# Mutating a minibinder against an archaeal PPC domain

The target is a PPC domain-containing protein from Euryarchaeota, or possibly one domain of it.

Target sequence: MIIEESSPGRCLLARLDHGAEIISQITDIARERKIRAAAISAIGALSRADLGFYDQAGRVYLVRAVEEPVEIASCTGNISFLDGQPFVHAHAVLADRSGVTFAGHLVRGSIFAAELFLQELPQQDLHRTPDSQTGLKLWTGEQNSGEKR

The starting minibinder has 71 residues: QSIEAQPEPEEGGLRFISLRLHFDVDGEPVPVDLKLLPMPGMTEAEIADAMKGVAATTKAYARREMRRARQ

In silico complex, binder last:
């Protein structure tokens, strides 16, 4: 178990751009504002999305394309680093016009209208590395560059 | 049972693989279409093993789809 503690930093509330890709746009905000770690949430609507389910045996994401307008009923996640770049890890619950829901790892989504809340964690320096037990890229809370173990 | 795989063009730094799996469930052919996102840095051998694992877990989905179609 890894626990990282931080006092809260900046809070950002952003109206995201129609037609942009939601994961890319949140990543760009993190890069531009030099956010190294954060908690995020979003609400709104997507015109389409790709949701992932991690196949624990195969150690790959299975991706479902949602090729219809959906409401963002829930979207929560965090920001860390992967390969020296901001990395947005988010899950979403998306609902169609009938209220049928699709949920999973939010791989990407085309924004119709979306609003982001971001809470910076300024004392955190979270770098994701491959985890042999899961096959996922998980943060360790340390920078490992220059050390041999 | 057979696996057809086609890598998709890279989009936004993401590289997907389209799969078509062909199962024989109770004498009926059941095609299942999936899209995979391999973890970065996986070798071709690791991806091939992942596809075998995905094929093994997907049979329950094929049986579930047949049960839904009967109802």
């Amino acid at each position: 178990m890894i626990i990282e503690e931080s006092s809260p930093g900046r809070c950002l509330l952003a109206r995201l751009d129609h037609g942009a890709e939601i994961i890319s746009q949140i990543t760009d905000i993190a890069r531009e504002r030099k956010i190294r770690a954060a908690a995020i949430s979003a609400i709104g609507a997507l015109s389409r999305a790709d949701l992932g389910f991690y196949d624990q045996a195969g150690r790959v994401y299975l991706v479902r394309a949602v090729e219809e307008p959906v409401e963002i009923a829930s979207c929560t996640g965090n920001i860390s680093f992967l390969d020296g770049q901001p990395f947005v890890h988010a899950h979403a619950v998306l609902a169609d016009r009938s209220g049928v829901t699709f949920a999973g790892h939010l791989v990407r989504g085309s924004i119709f209208a979306a609003e982001l809340f971001l809470q910076e964690l300024p004392q955190q320096d979270l770098h994701r590395t491959p985890d042999s037990q899961t096959g996922l890229k998980l943060w360790t809370g340390e920078q490992n560059s220059g050390e041999k173990r | 049972q057979s696996i057809e795989a086609q890598p998709e063009p890279e989009e936004g730094g993401l590289r997907f693989i389209s799969l078509r799996l062909h199962f024989d469930v109770d004498g009926e052919p059941v095609p299942v279409d999936l899209k995979l996102l391999p973890m970065p840095g996986m070798t071709e051998a690791e991806i091939a093993d992942a596809m075998k694992g995905v094929a093994a877990t997907t049979k329950a989905y094929a049986r579930r789809e047949m049960r839904r179609a009967r109802q």

The site centres on target residues Tyr54 to Val63, two strands joined by a turn at Ala57 and Gly58. Target Val107, Arg108 and Gly135 to Lys137 lie alongside. The binder pairs its third strand with target Tyr61 and Val63 and rests its first helix beside the turn. All structures and outcomes here come from computation, not measurement.

## Phe23→Leu

Binder Phe23, in the second strand, has no stable contact with the target. Leucine leaves the design a stronger predicted binder, and this mutant becomes the running best. Leu23 makes no stable contact either, so the interface does not explain the gain.

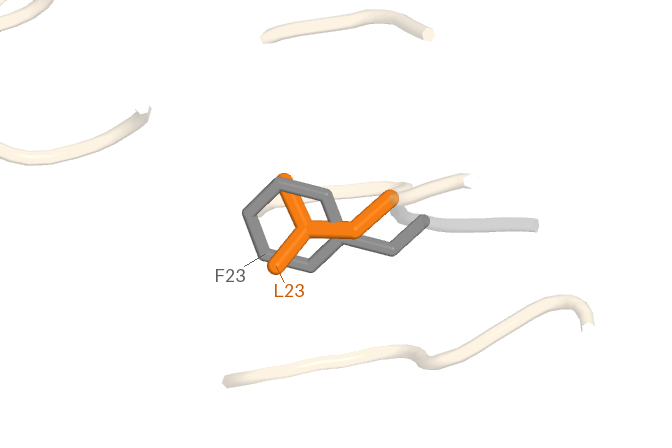
Phe23→Leu, with the old side chain gray and the new one orange; target residues, elsewhere blue, are too distant to appear. In every panel, a dashed line is a polar contact in that particular model; the text goes by what most predictions agree on, which may be fewer bonds.

## Ala50→His

Binder Ala50, in the first helix, rests against target Val60. Histidine here is predicted to reduce affinity, so alanine stays. His50 touches target Gly58, Arg59 and Val60 and hydrogen-bonds to the Gly58 backbone, but accommodating the ring may cost more than these contacts return.

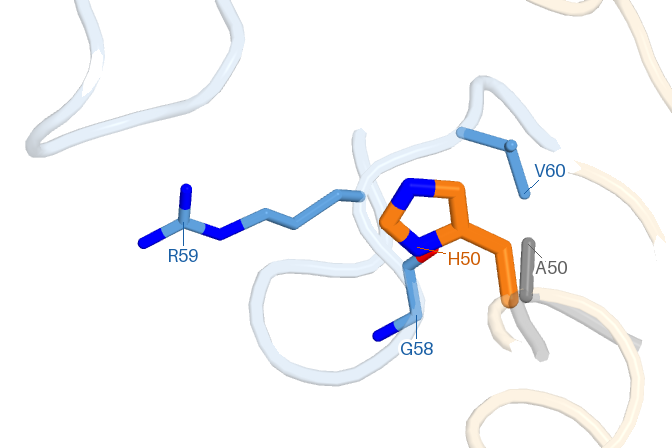
Ala50→His beside target Gly58, Arg59 and Val60.

## Lys35→Thr

Binder Lys35, in the third strand, lies against target Val63 and shares a backbone hydrogen bond with it. Compared with the running best, the threonine mutant is predicted to bind better and is carried forward. Both contacts persist. Threonine suits strands, and it removes a positive charge that sits near target Arg108 in the starting design; either effect could help.

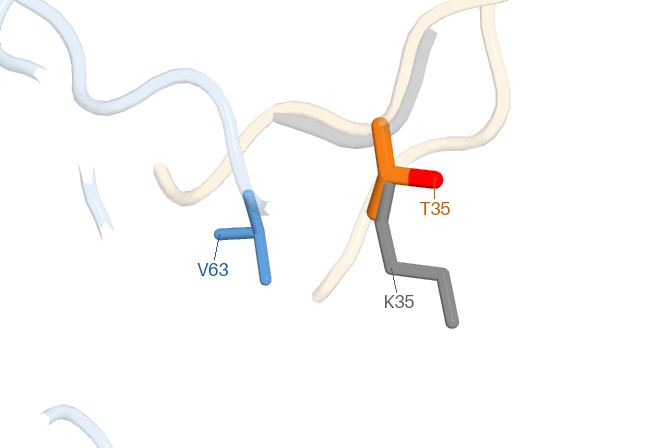
Lys35→Thr beside target Val63.

## Ala50→Leu

Leucine replaces the binder's Ala50 where it meets target Val60. This leaves a far weaker predicted binder, which is set aside. No reliable bound arrangement emerges, perhaps because the bulky side chain holds the helix away from the target.

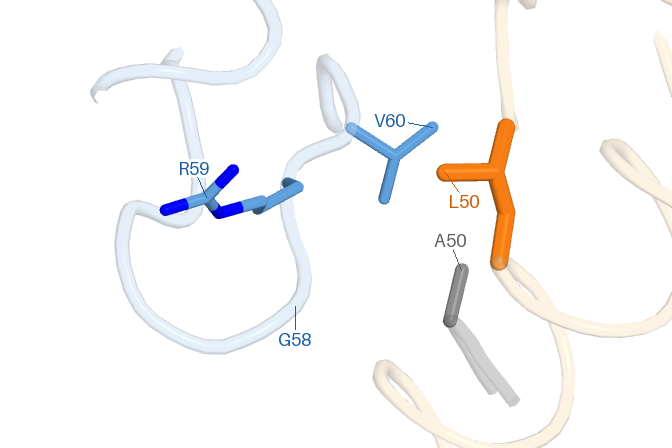
Ala50→Leu with target Gly58, Arg59 and Val60.

## Ala50→Thr

The same binder alanine, against target Val60, becomes threonine. The mutation is computed to be affinity-reducing and is dropped. Thr50 still touches Val60, but binder Val54 loses target Asp55 while binder Thr57 gains target Ala57. The branched side chain seems to nudge the helix.

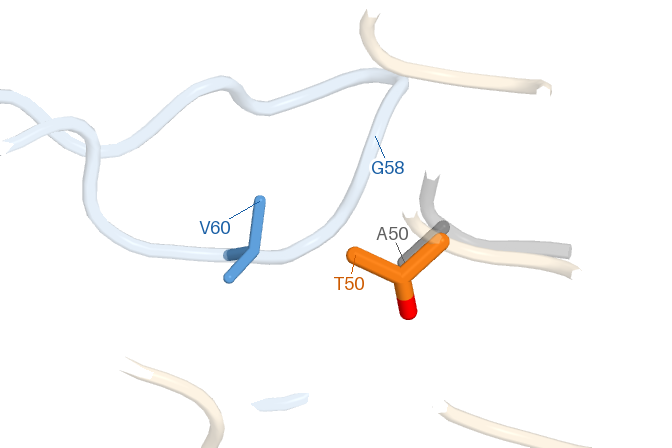
Ala50→Thr near target Gly58 and Val60.

## Thr57→Lys

Binder Thr57, farther along the helix, contacts target Asp55 and hydrogen-bonds to it. The lysine mutant's predicted binding is far worse than that of the running best, which stands. The complex cannot be modelled with confidence. Although lysine complements aspartate in charge, its long side chain probably cannot reproduce the hydroxyl's close fit.

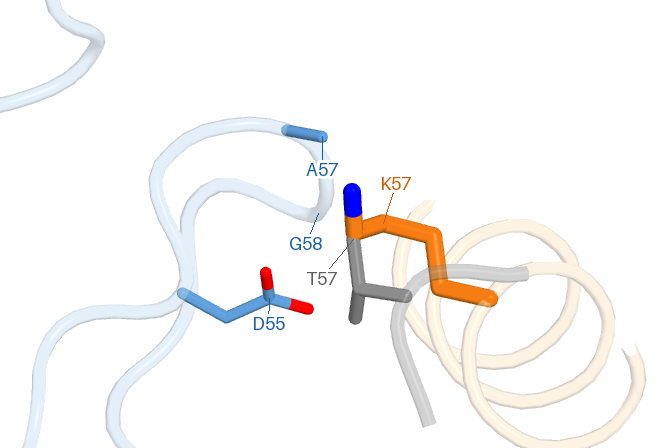
Thr57→Lys with target Asp55, Ala57 and Gly58.

## Leu37→Tyr

Binder Leu37, in the third strand, pairs its backbone with target Tyr61 and touches target Val107. Tyrosine makes the binder far weaker in prediction, so leucine remains. The mutant has no dependable placement on the target; a large ring may obstruct the pairing of the strands.

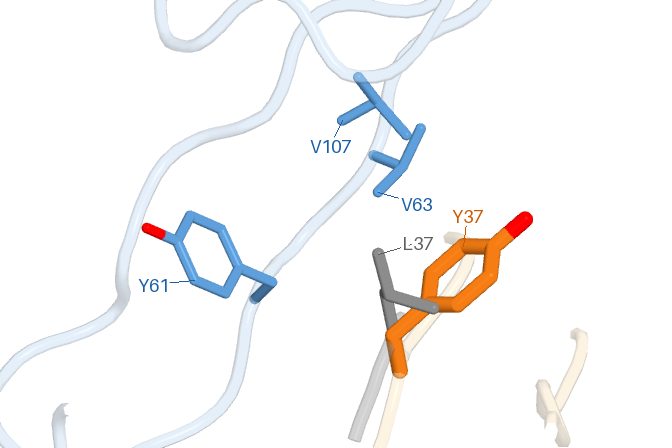
Leu37→Tyr among target Tyr61, Val63 and Val107.

## Ala50→Thr + Val54→Ser

Two binder helix residues change: Ala50, against target Val60, and Val54, against target Asp55 and Leu62. The expected effect is a large loss of affinity, and neither mutation is kept. The bound geometry is uncertain. Since Thr50 alone does less harm, serine probably adds to the damage by removing nonpolar surface from the Leu62 contact.

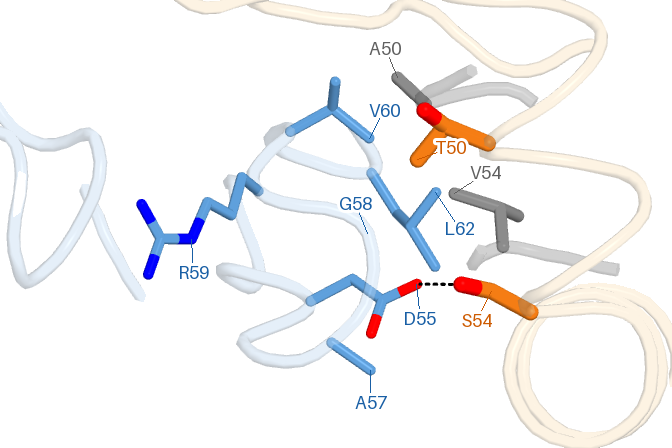
Ala50→Thr + Val54→Ser with target residues including Asp55, Val60 and Leu62.

## Leu34→Gly + Pro40→Ile

Binder Leu34, in the third strand, grazes target Leu62, while binder Pro40, in a loop, just reaches target Lys137. Against the running best, this mutant is predicted to bind far worse and is discarded. No convincing complex results. Glycine may loosen the strand, or losing proline may free the loop, but the effects cannot be separated.

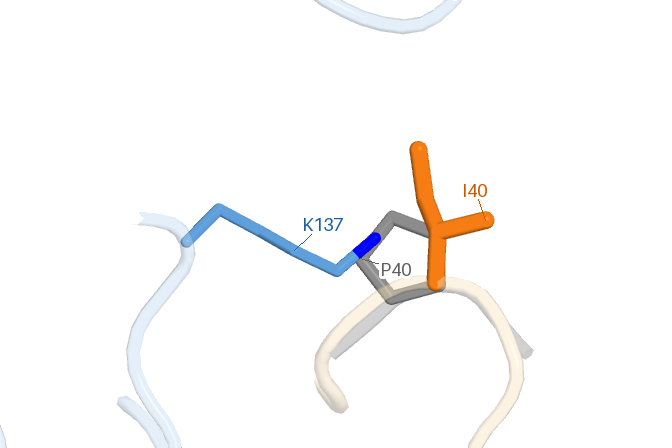
Pro40→Ile beside target Lys137.

## Leu37→Tyr + Met39→Gln

Binder Leu37 contacts target Tyr61 and Val107, and binder Met39, in the following loop, leans on Tyr61. Replacing both leaves a far weaker predicted binder, and the running best is unchanged. The mutant's position on the target is unresolved. Tyr37 alone has that effect, so little can be inferred about glutamine.

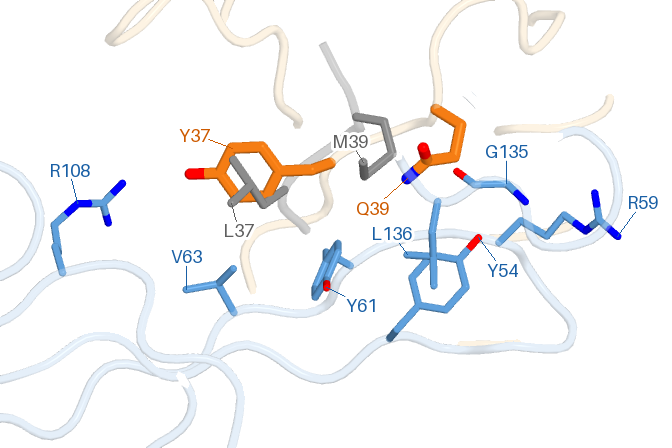
Leu37→Tyr + Met39→Gln with target residues including Tyr61, Val63 and Leu136.

## Leu14→Glu

Binder Leu14, in a loop, brushes target Val107 and Arg108. Glutamate is predicted to lower affinity and is not retained. Glu14 finds no lasting partner, and binder Glu11 loses its salt bridge to Arg108, although binder Met39 gains target Leu136. The added negative charge may rearrange the loop.

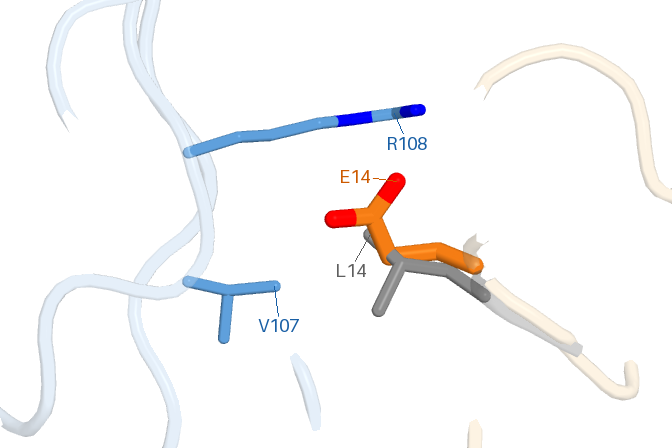
Leu14→Glu near target Val107 and Arg108.

## Val54→Trp

Binder Val54 sits in the helix against target Asp55 and Leu62. The tryptophan mutant's modelled binding is worse than the running best's, so valine stays. Trp54 instead contacts target Gly58 and Val60, hydrogen-bonding to the Gly58 backbone. Despite new contacts elsewhere, binder Ala50 loses Val60 and binder Thr57 loses its packing against Asp55, suggesting that the indole displaces the helix.

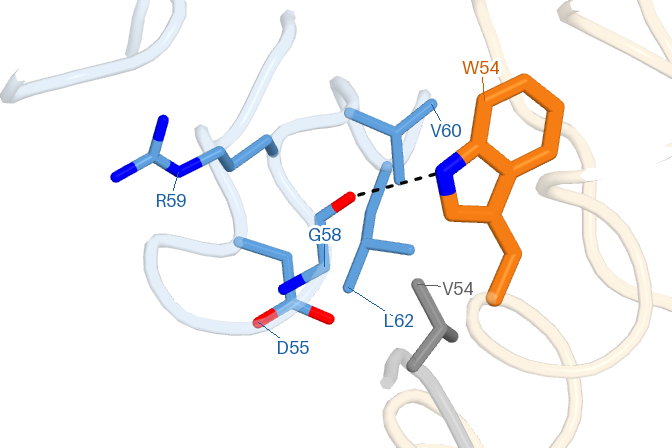
Val54→Trp with target residues including Asp55, Gly58, Val60 and Leu62.

## Met39→Phe

In the running best, the binder's loop residue Met39 touches only target Tyr61. Phenylalanine yields a stronger predicted binder and is carried forward. Phe39 contacts target Tyr54, Tyr61 and Leu136, and binder Leu37 now also meets target Val63. A rigid aromatic ring likely fills this hydrophobic patch better than flexible methionine does.

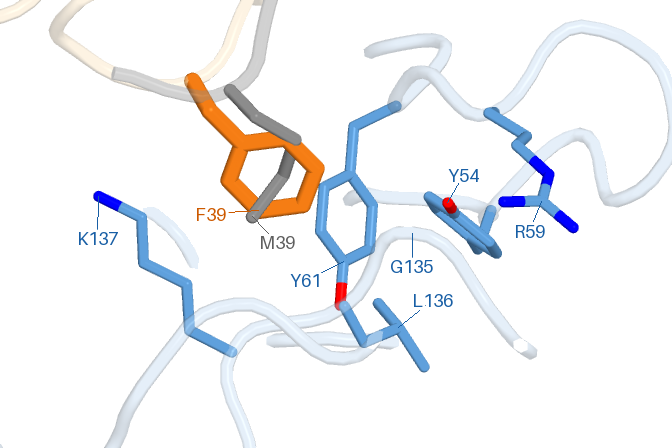
Met39→Phe among target residues including Tyr54, Tyr61 and Leu136.

## Leu36→Ile + Ala50→Ser

Binder Leu36, in the third strand, and Ala50, in the helix, both touch target Val60. Together the mutations are computed to be affinity-enhancing, and both join the running best. Each new residue keeps the Val60 contact, and Ser50 adds a hydrogen bond to the backbone of target Gly58. Serine may supply this bond without histidine's bulk, and isoleucine favors strands, but neither is tested alone.

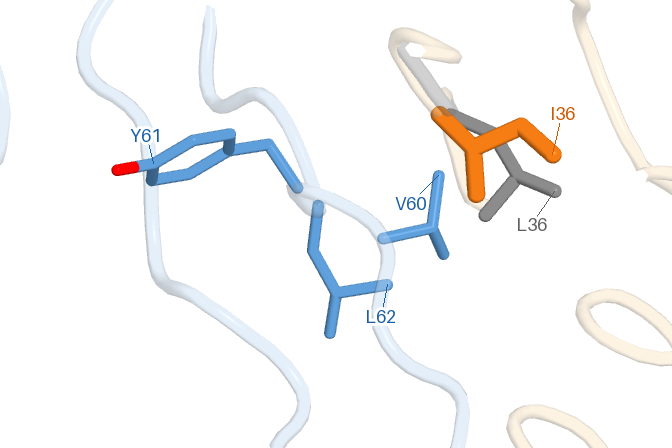
Leu36→Ile beside target Val60, Tyr61 and Leu62.

## Gly12→Asp

Binder Gly12, in a loop, has no persistent target contact. The aspartate mutant is predicted to bind about as well as the running best, so glycine remains. Asp12 forms a salt bridge with target Arg108, and binder Pro40 gains a backbone hydrogen bond to target Lys137. With binder Glu11 already paired to Arg108, a second carboxylate may add little.

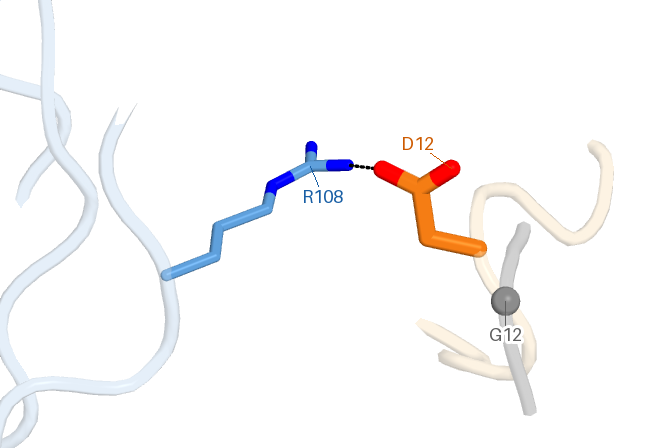
Gly12→Asp beside target Arg108.

## Leu37→Ile + Phe39→Trp

Binder Leu37 pairs with target Tyr61 and touches target Val63 and Val107, while binder Phe39 lies against target Tyr54, Tyr61 and Leu136. The double mutation leaves a far weaker predicted binder and is rejected. Ile37 preserves leucine's contacts. Trp39 loses Tyr54 but reaches target Lys137 and hydrogen-bonds to the backbone of target Gly135. The larger ring may fit poorly, or isoleucine's branching may strain the packing; either could be responsible.

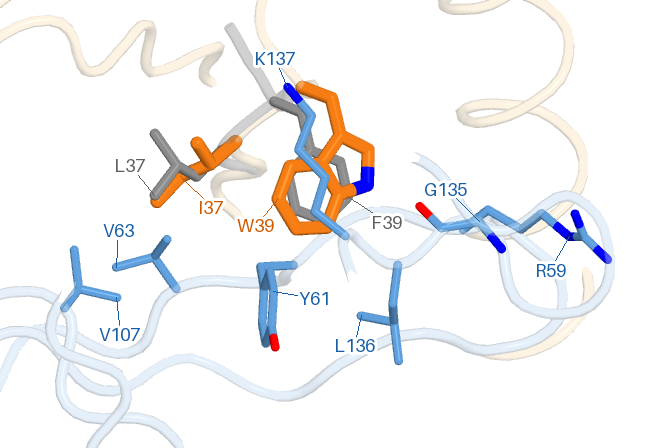
Leu37→Ile + Phe39→Trp with target residues including Tyr61, Val107, Gly135 and Leu136.

## The resulting design

The overall best carries Phe23→Leu + Lys35→Thr + Leu36→Ile + Met39→Phe + Ala50→Ser. Its interface is modelled with confidence, and it is predicted to bind far better than the start.

Final sequence: QSIEAQPEPEEGGLRFISLRLHLDVDGEPVPVDLTILPFPGMTEAEIADSMKGVAATTKAYARREMRRARQ

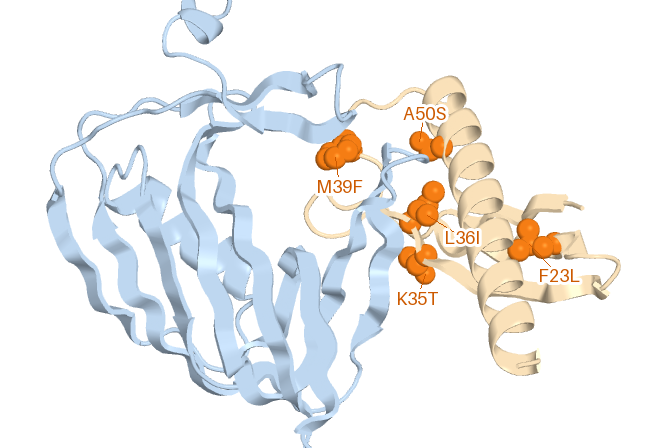
The final complex, with the target pale blue, the binder pale orange and side chains that differ from the start as orange spheres.

The predictions favor a binder strand whose backbone pairs with target Val63 and Tyr61, with threonine rather than lysine at binder position 35 and leucine at 37. Phenylalanine at 39 suits the patch of target Tyr54, Tyr61 and Leu136. Around target Val60, they favor an aliphatic residue at binder position 36 and a very small one at 50, with isoleucine and serine the best pair tried. Binder Val54 against target Leu62, Thr57 bonded to target Asp55, and Glu11 paired with target Arg108 complete the interface.

The predictions disfavor bulkier residues at binder positions 50, 54 and 57, tyrosine at 37, glutamate at 14, and the pairs Gly34 with Ile40 and Ile37 with Trp39. Extra contacts appear worthwhile only when the existing fit of strand and helix is preserved.